Client: The target is a bacterial IS5 family transposase: MLIDCYQPEDVFARVPEVAAQTDPVLKQLDGLLDDDDLYQHVRGDLGKRYRWTLVHGRHSTPVEVILRMLICKHLYQWSFQETEERVKDSLVLRWFCRVYA

The starting antibody Fv, with its heavy (HC) and light (LC) chains each numbered sequentially, is: VH: EVQLQQSGAELVRPGASVKLSCKASGYTFTEYNMHWVKQTPVHGLEWIGAIYLYYGRTVYNQKFKGKATLTADISSTTAYMELRSLTSEDSAVYFCISASDLGIDDYWGQGTTLTVSS VL: DIVMTQSPSSLAVSAGEKVTLSCKSSQSVFHSLYGIIFLAWYQQKPGLSPTLLIYWASIRYSGVPDRFTGSGSGTDFTLTITSVQAEDLAVYYCKQGYSDPTFGGGTKLEIK

The two are predicted to dock like this:
Amino acid sequence: MLIDCYQPEDVFARVPEVAAQTDPVLKQLDGLLDDDDLYQHVRGDLGKRYRWTLVHGRHSTPVEVILRMLICKHLYQWSFQETEERVKDSLVLRWFCRVYA
Amino acid sequence: EVQLQQSGAELVRPGASVKLSCKASGYTFTEYNMHWVKQTPVHGLEWIGAIYLYYGRTVYNQKFKGKATLTADISSTTAYMELRSLTSEDSAVYFCISASDLGIDDYWGQGTTLTVSS
Amino acid sequence: DIVMTQSPSSLAVSAGEKVTLSCKSSQSVFHSLYGIIFLAWYQQKPGLSPTLLIYWASIRYSGVPDRFTGSGSGTDFTLTITSVQAEDLAVYYCKQGYSDPTFGGGTKLEIK
């Protein structure tokens, strides 16, 4: 039997509702970062430190994904290794960080 | 230009505590993270911990928990490391390092030599 | 902890020669979600503090001469210095930043 590839929207369709119940801080942060004015201010502040031009020009990972994962890393006081492991294992964190692939 | 000026050499007795300082200038202090590193001939370079100033977080190498306490004074743009219960094993050169999160940029202080001797 | 192993521990070469320094990590230091290899090289000249040469395994830091080249992936990394000069007398360290940072033991480079 052949099964089509699972689409990211199907897997993540109900994650915002689950996040509101299980991870309300992440749901609130997601809402704040969807506000473009606030997002651009945070991106500007962090861009001074992260040199977004160098990161964006050398890697395919979107700046928003990098930003959201850095926020998670520092929120939970993780190393880069721990952040990668936790995000890969959590639909809520993958949704928050926009890591759908 | 970024500059990190560390406090001068220290000669202390075993059992005492010492507080080393690192004065930063030439950049917005809260936009970079402050790391501390120990250098000895036997063990080379060892990471002690960091203050992530923008996020208000401090993390430690487990080896140095209970030995080192990292703090910062934002108004004076100065980072501090306190080392307690000193032994000869604590004799080393200590560096402060202003670094970005993704490892694309860092600046090292000149180092502070600590000698613990009876 | 990720162990960083450097070789050789020391070497001496004549000016103008090419050298290759090895750094091996006990596990991968590649972050697949960021697309970043958290591997850096530092130069420490006698009596001075370390300075950043290479970040992300292969990217030369600003102001670093073209004769310094970082390469490698997975767990095997090299720093190559073409046409070594007298001012390259230093100890060279690799460092990973994927987990809690750890440094290699260093390679001391001497110029005959």
């Amino acid at each position: 039997m052949l099964i089509d590839c699972y689409q990211p929207e199907d897997v993540f369709a109900r994650v915002p509702e689950v996040a509101a119940q299980t991870d309300p801080v992440l749901k609130q942060l997601d809402g704040l970062l969807d506000d473009d004015d606030l997002y651009q201010h945070v991106r500007g502040d962090l861009g001074k430190r992260y040199r977004w031009t160098l990161v964006h020009g050398r890697h395919s990972t979107p700046v928003e994904v990098i930003l959201r994962m850095l926020i998670c890393k520092h929120l939970y006081q993780w190393s880069f290794q721990e952040t990668e492991e936790r995000v890969k294992d959590s639909l809520v964190l993958r949704w928050f960080c926009r890591v759908y692939a | 230009e970024v500059q990190l000026q560390q406090s001068g050499a220290e000669l202390v007795r075993p059992g005492a505590s010492v507080k080393l300082s690192c004065k930063a200038s030439g950049y917005t202090f809260t936009e970079y993270n402050m790391h501390w590193v120990k250098q000895t001939p036997v063990h080379g370079l060892e990471w002690i911990g960091a203050i992530y100033l923008y996020y208000g977080r401090t993390v430690y190498n487990q080896k140095f928990k209970g030995k080192a306490t990292l703090t910062a004074d934002i108004s004076s743009t100065t980072a501090y490391m306190e080392l307690r219960s000193l032994t000869s094993e604590d004799s080393a050169v200590y560096f402060c390092i202003s670094a970005s999160d993704l490892g694309i940029d860092d600046y090292w202080g000149q180092g502070t030599t600590l000698t613990v001797s009876s | 902890d990720i162990v960083m192993t450097q070789s050789p521990s020391s070497l001496a070469v004549s000016a103008g020669e090419k050298v290759t320094l090895s750094c091996k990590s006990s596990q991968s230091v590649f972050h697949s979600l960021y697309g970043i290899i958290f591997l850096a090289w530092y130069q420490q000249k006698p009596g001075l503090s370390p300075t950043l040469l290479i970040y992300w395994a292969s990217i030369r830091y600003s102001g670093v001469p073209d004769r310094f080249t970082g390469s490698g992936s997975g767990t095997d990394f090299t720093l190559t210095i073409t046409s070594v000069q007298a001012e390259d007398l230093a100890v060279y360290y690799c460092k990973q930043g994927y987990s809690d940072p750890t440094f290699g033991g260093g390679t001391k480079l001497e110029i005959k």

Consultant: All structures and outcomes here are computed rather than measured, so real binding may differ.

Client: What does HC Y54F + LC Y34I do?

Consultant: Predicted binding is improved, and both substitutions are kept. HC 54 loses its hydrogen bond to target D45 and settles against target R49. LC I34 gives up target L70 but retains the hydrophobic patch of I66, M69 and F80, adding a backbone hydrogen bond to H59. Either change could be responsible.

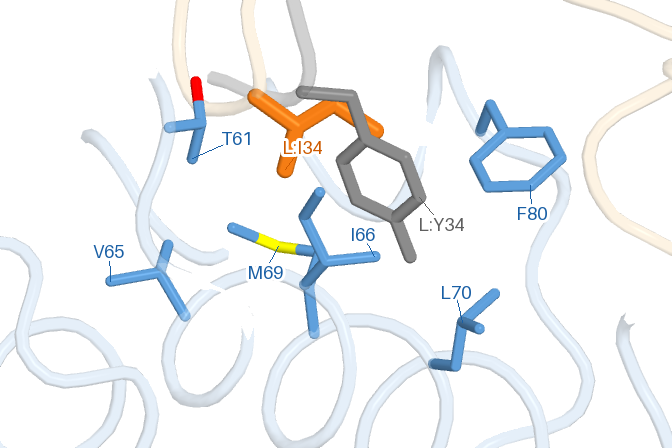
LC Y34I near target I66, M69 and F80, with the old side chain gray, the new one orange and target residues blue. In every panel, a dashed line is a polar contact in that particular model; the text goes by what most predictions agree on, which may be fewer bonds.

Client: And HC Y55F + HC S100V + LC F38T + LC Y98G?

Consultant: Computed binding goes down sharply, and the antibody cannot be placed reliably. Previously, HC Y55 touched target H74, while LC F38 and LC Y98 both lay against target F80. Stripping two rings from around F80 is a plausible cause.

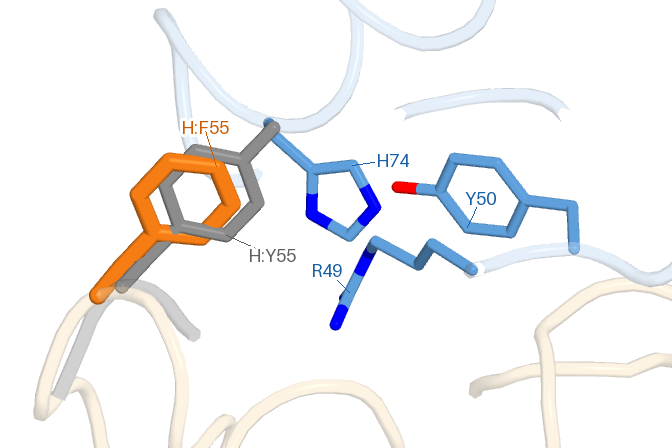
HC Y55F overlaid on the earlier pose, near target R49, Y50 and H74.

Client: How about HC E31D + HC F54Y?

Consultant: Predicted binding is essentially unchanged, so neither is adopted. HC D31 gains a backbone hydrogen bond to target R49, while HC 54 loses its packing there. The effects may cancel, or both may be small.

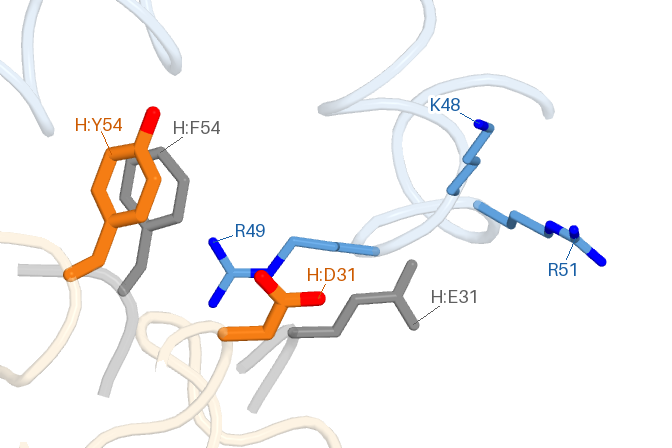
HC E31D + HC F54Y beside target K48, R49 and R51.

Client: What happens with HC I104Y + LC I34D?

Consultant: The modelled interaction gets weaker. HC Y104 hydrogen bonds to the backbone of target R49 but trades packing on R51 and V55 for W52. LC D34 loses target F80, and the salt bridge from HC D101 to target R49 disappears. These losses may outweigh the new bond.

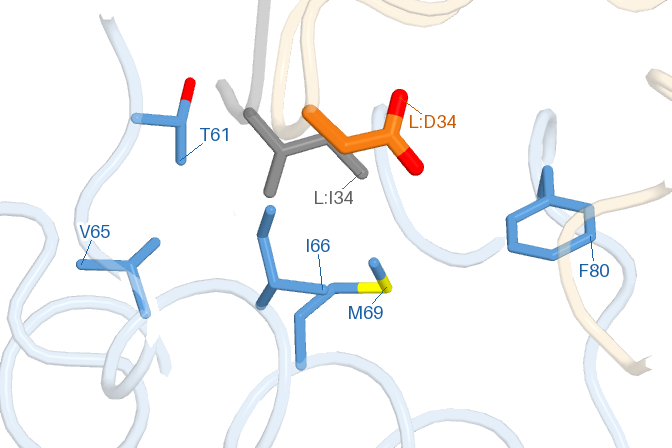
LC I34D among target T61, I66, M69 and F80.

Client: And HC E31D + HC D101E?

Consultant: Computed binding goes up, making this the best design so far. HC E101, one carbon longer, keeps its hydrogen bonds to target Y50 and H74, touches F80, and forms a salt bridge with K73 instead of R49. HC D31 now pairs with target R49, so the gain may come from satisfying both positive charges.

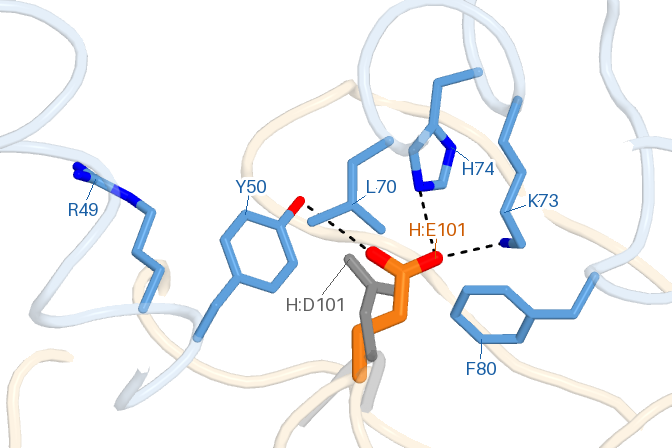
HC D101E surrounded by target R49, Y50, K73, H74 and F80.

Client: What about HC F54K + HC R57P?

Consultant: This variant is predicted to weaken binding. HC K54 exchanges packing on target R49 for a salt bridge with D45. Proline cannot donate the hydrogen bonds that HC R57 made to target H74 and the backbone of Q77 and W78, which probably contributes.

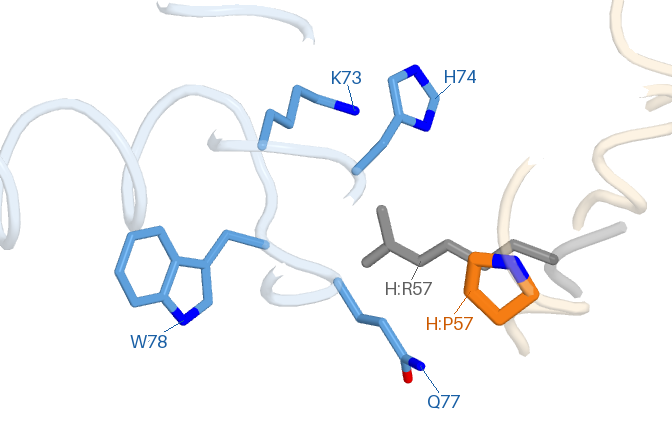
HC R57P near target H74, Q77 and W78.

Client: How does HC D31E + HC Y32R + HC F54L + HC E101P fare?

Consultant: Predicted binding is reduced. HC 31 and 54 let go of target R49, and HC 32 of target R51. HC P101 only grazes the surface, lacking the carboxylate that engaged target Y50, K73 and H74.

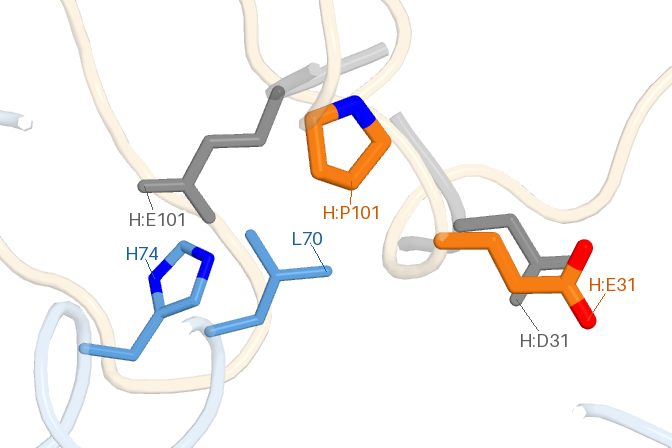
HC E101P + HC D31E with target L70 and H74, the old binder overlaid on the new pose.

Client: And HC I104Y + LC L33I + LC I34D + LC G97S?

Consultant: The modelled interaction gets stronger, and all four are carried forward. HC Y104 bonds to the backbone of target R49, this time while packing against R51 and L54. HC T30, D31 and N33 also gain hydrogen bonds to that arginine, although HC D31 loses its salt bridge. LC I33 trades target K88 for T83, LC D34 again loses target F80, and LC S97 makes little contact.

HC I104Y + LC I34D was unfavorable earlier, so its effect apparently depends on the accompanying substitutions or on the HC D31 and E101 now present.

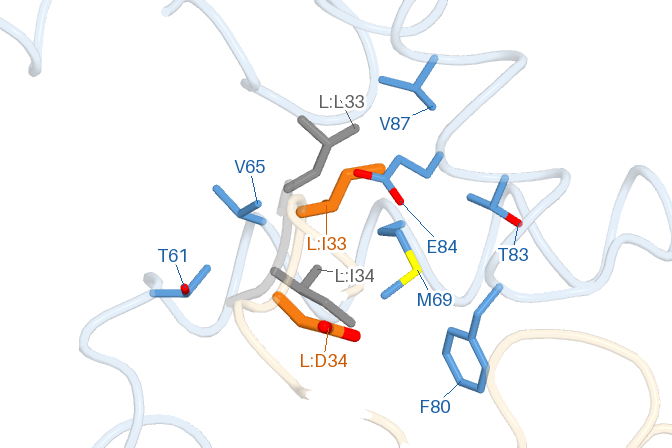
LC L33I + LC I34D beside target T61, M69, T83, E84 and V87.

Client: What does HC E101H + LC Y98H do?

Consultant: Predicted binding is greatly reduced, with no dependable bound arrangement. Histidine cannot replace the negative charge that HC E101 offered target R49 and K73. It may also be too short to reproduce the contacts of LC Y98 with target F80 and E84.

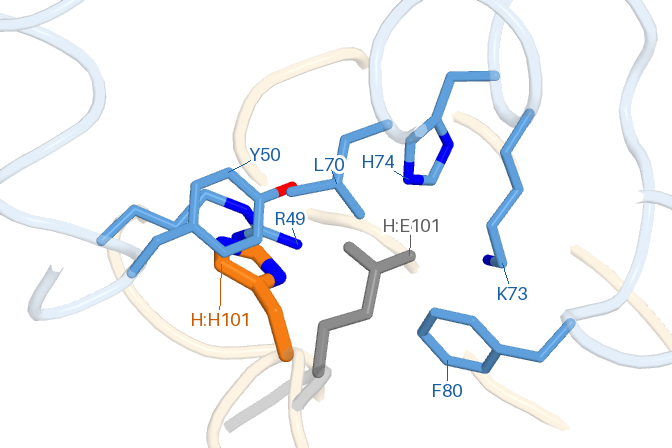
HC E101H overlaid on the earlier pose, near target R49, Y50, K73 and H74.

Client: How about HC R57K + LC F38I?

Consultant: Computed binding goes down steeply, leaving the pose too uncertain to read. Charge and hydrophobicity are preserved, so shape may matter. Lysine lacks arginine's broad hydrogen-bonding head for target H74 and Q77, and isoleucine offers target F80 no ring.

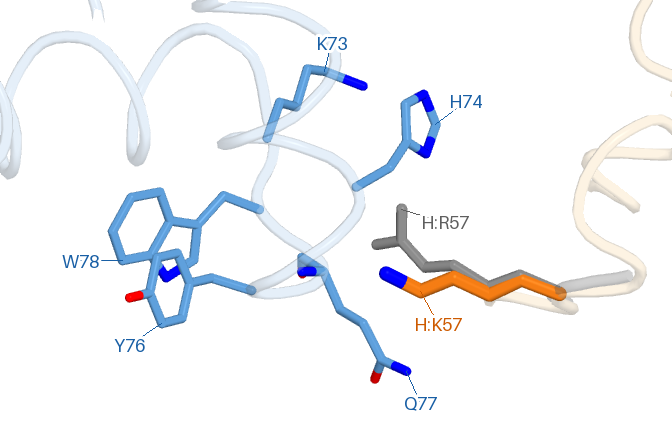
HC R57K overlaid on the earlier pose, near target K73, H74 and Q77.

Client: And HC Y55K + LC Y98W?

Consultant: The pair is predicted to weaken binding. HC K55 hydrogen bonds to target H74 but loses the tyrosine's packing and its bond to target Y50. LC W98 keeps target Q81 and E84 yet loses F80, suggesting that a larger ring fits less well.

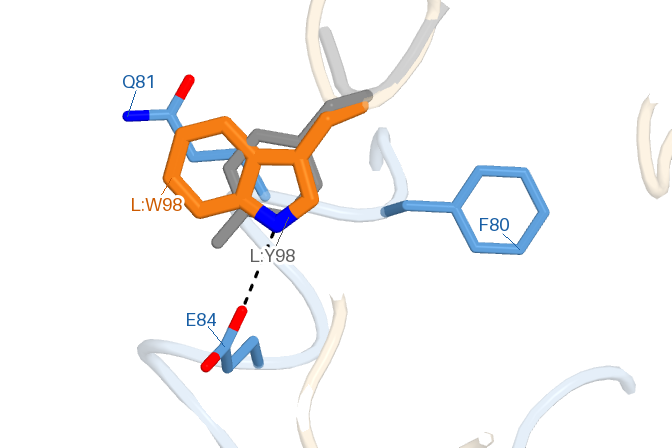
LC Y98W beside target F80, Q81 and E84.

Client: What comes of LC F30L + LC D34L?

Consultant: The modelled interaction gets much weaker. Local contacts do not explain it, since LC 30 still only brushes target E84 and LC L34 even regains target F80. Across the interface, HC Y55 and E101 lose interactions with target R49, which may reflect a shifted fit.

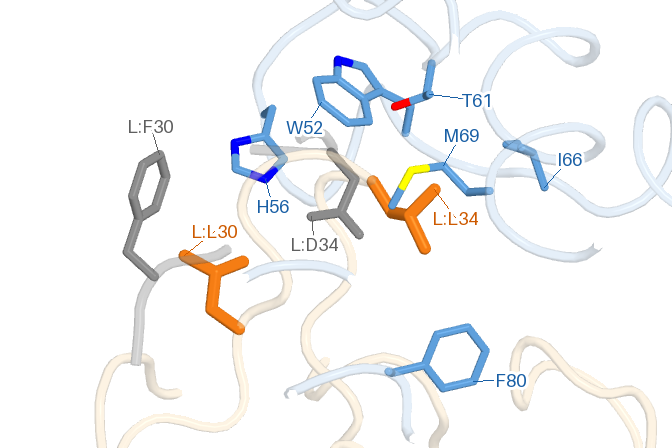
LC D34L + LC F30L near target T61, I66, M69 and F80.

Client: And HC Y104K + LC I36V?

Consultant: Predicted binding is strongly reduced, and no trustworthy complex emerges. Lysine would put a positive charge near target R49 and R51, so repulsion is plausible. The smaller LC V36 might also loosen contact with target H59.

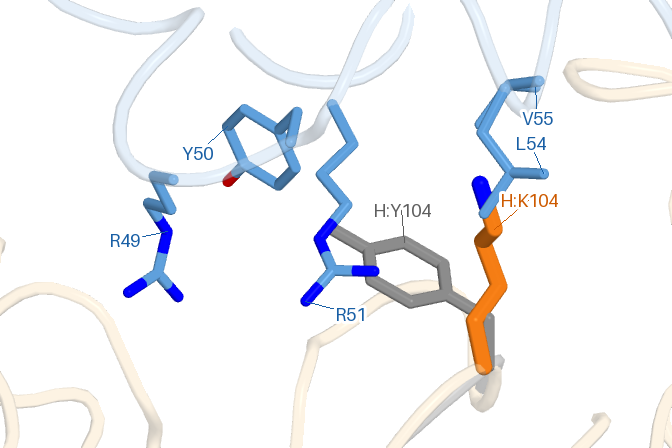
HC Y104K overlaid on the earlier pose, near target R49, R51 and L54.

Client: What about HC F54Y + HC Y104I?

Consultant: Computed binding goes down. Both positions keep their packing partners, but HC I104 has no hydroxyl for the backbone of target R49, and HC E101 and L102 lose interactions with target Y50. That suggests tyrosine is useful at HC 104, though this variant does not isolate it.

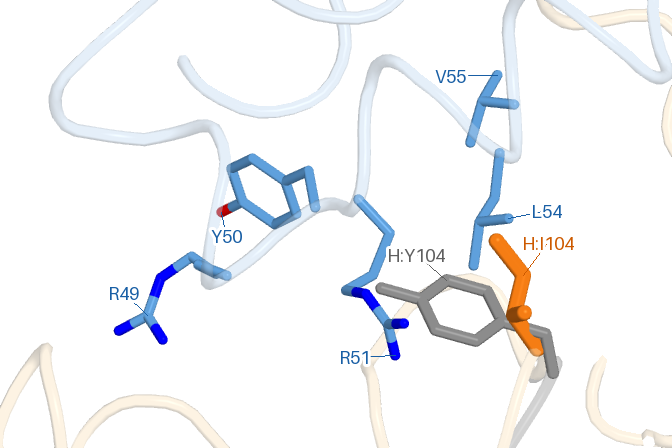
HC Y104I beside target R49, Y50, R51 and L54.

Client: How does HC R57F + LC S32H + LC F38K + LC S97T turn out?

Consultant: It is predicted to weaken binding severely, with no reliable placement on the target. Phenylalanine cannot make the side-chain hydrogen bonds of HC R57, and LC K38 would set a charge against hydrophobic target F80. The bonds from LC S32 to target E84 may suffer too.

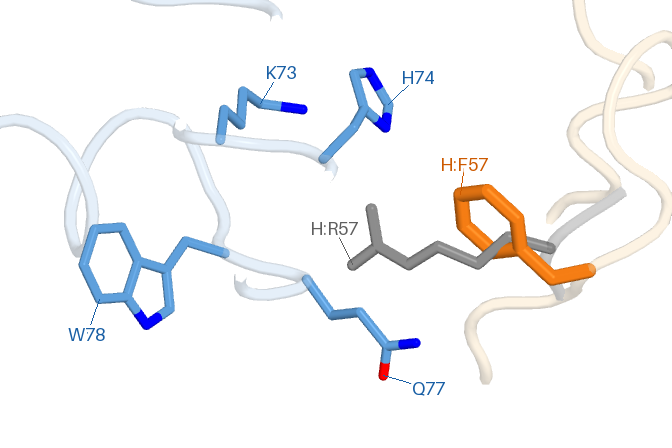
HC R57F overlaid on the earlier pose, near target K73, H74 and Q77.

Client: And HC F54R + HC Y104E + LC H31F + LC D34F?

Consultant: The modelled interaction gets far weaker. HC R54 pairs with target D45 but sits close to the like charge of R49, while HC E104 loses the tyrosine's packing and hydrogen bond. LC F31 drops a bond to the backbone of target F80. LC F34 reaches target L70, apparently without compensating.

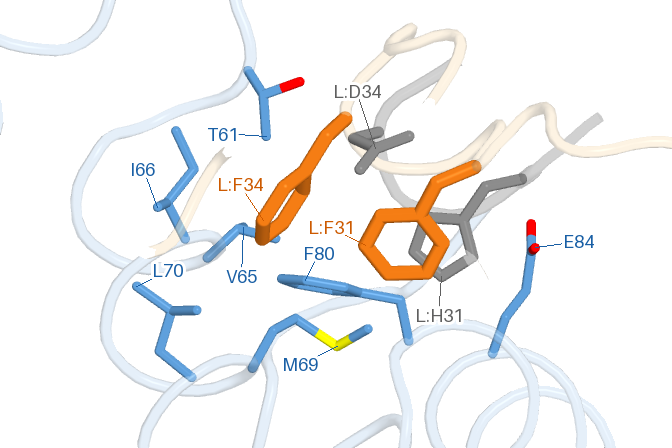
LC D34F + LC H31F among target I66, M69, L70, F80 and E84.

Client: Which design is best overall?

Consultant: The one carrying HC E31D + HC Y54F + HC D101E + HC I104Y + LC L33I + LC Y34D + LC G97S, whose predicted binding is greatly improved over the start: VH: EVQLQQSGAELVRPGASVKLSCKASGYTFTDYNMHWVKQTPVHGLEWIGAIYLFYGRTVYNQKFKGKATLTADISSTTAYMELRSLTSEDSAVYFCISASELGYDDYWGQGTTLTVSS VL: DIVMTQSPSSLAVSAGEKVTLSCKSSQSVFHSIDGIIFLAWYQQKPGLSPTLLIYWASIRYSGVPDRFTGSGSGTDFTLTITSVQAEDLAVYYCKQSYSDPTFGGGTKLEIK

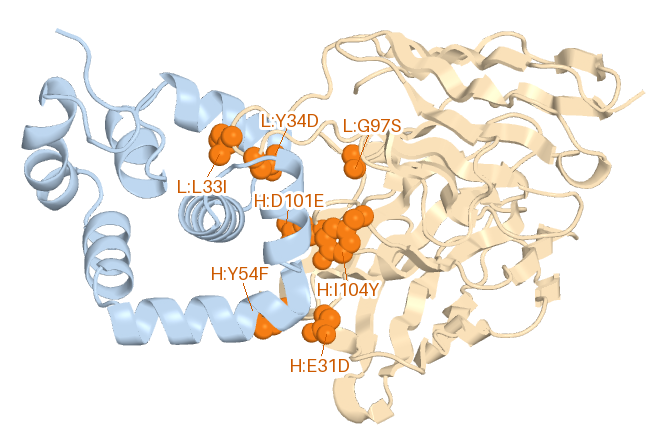
The whole final complex, with the target pale blue, the binder pale orange and side chains that differ from the start as orange spheres.

Client: So what does this target want from a binder?

Consultant: Substitutions always come in groups here, so individual preferences are inferences. On the heavy chain, the predictions favor glutamate at HC 101, bridging target R49 and K73 while hydrogen bonding to Y50 and H74. Around it they favor aromatic HC F54, Y55 and Y104 near target R49, and HC R57 bonding to target H74 and Q77.

On the light chain, they favor the rings of LC H31, F38 and Y98 around target F80, with LC S32 and Y98 bonding to target E84. Hydrophobic LC I33 suits target M69 and V87. LC 34 contacts target T61, I66 and M69, but a more hydrophobic residue there is no sure gain.

The predictions argue against new positive charges near target R49 and R51, removing the acid at HC 101, replacing HC R57, or taking rings away from target F80.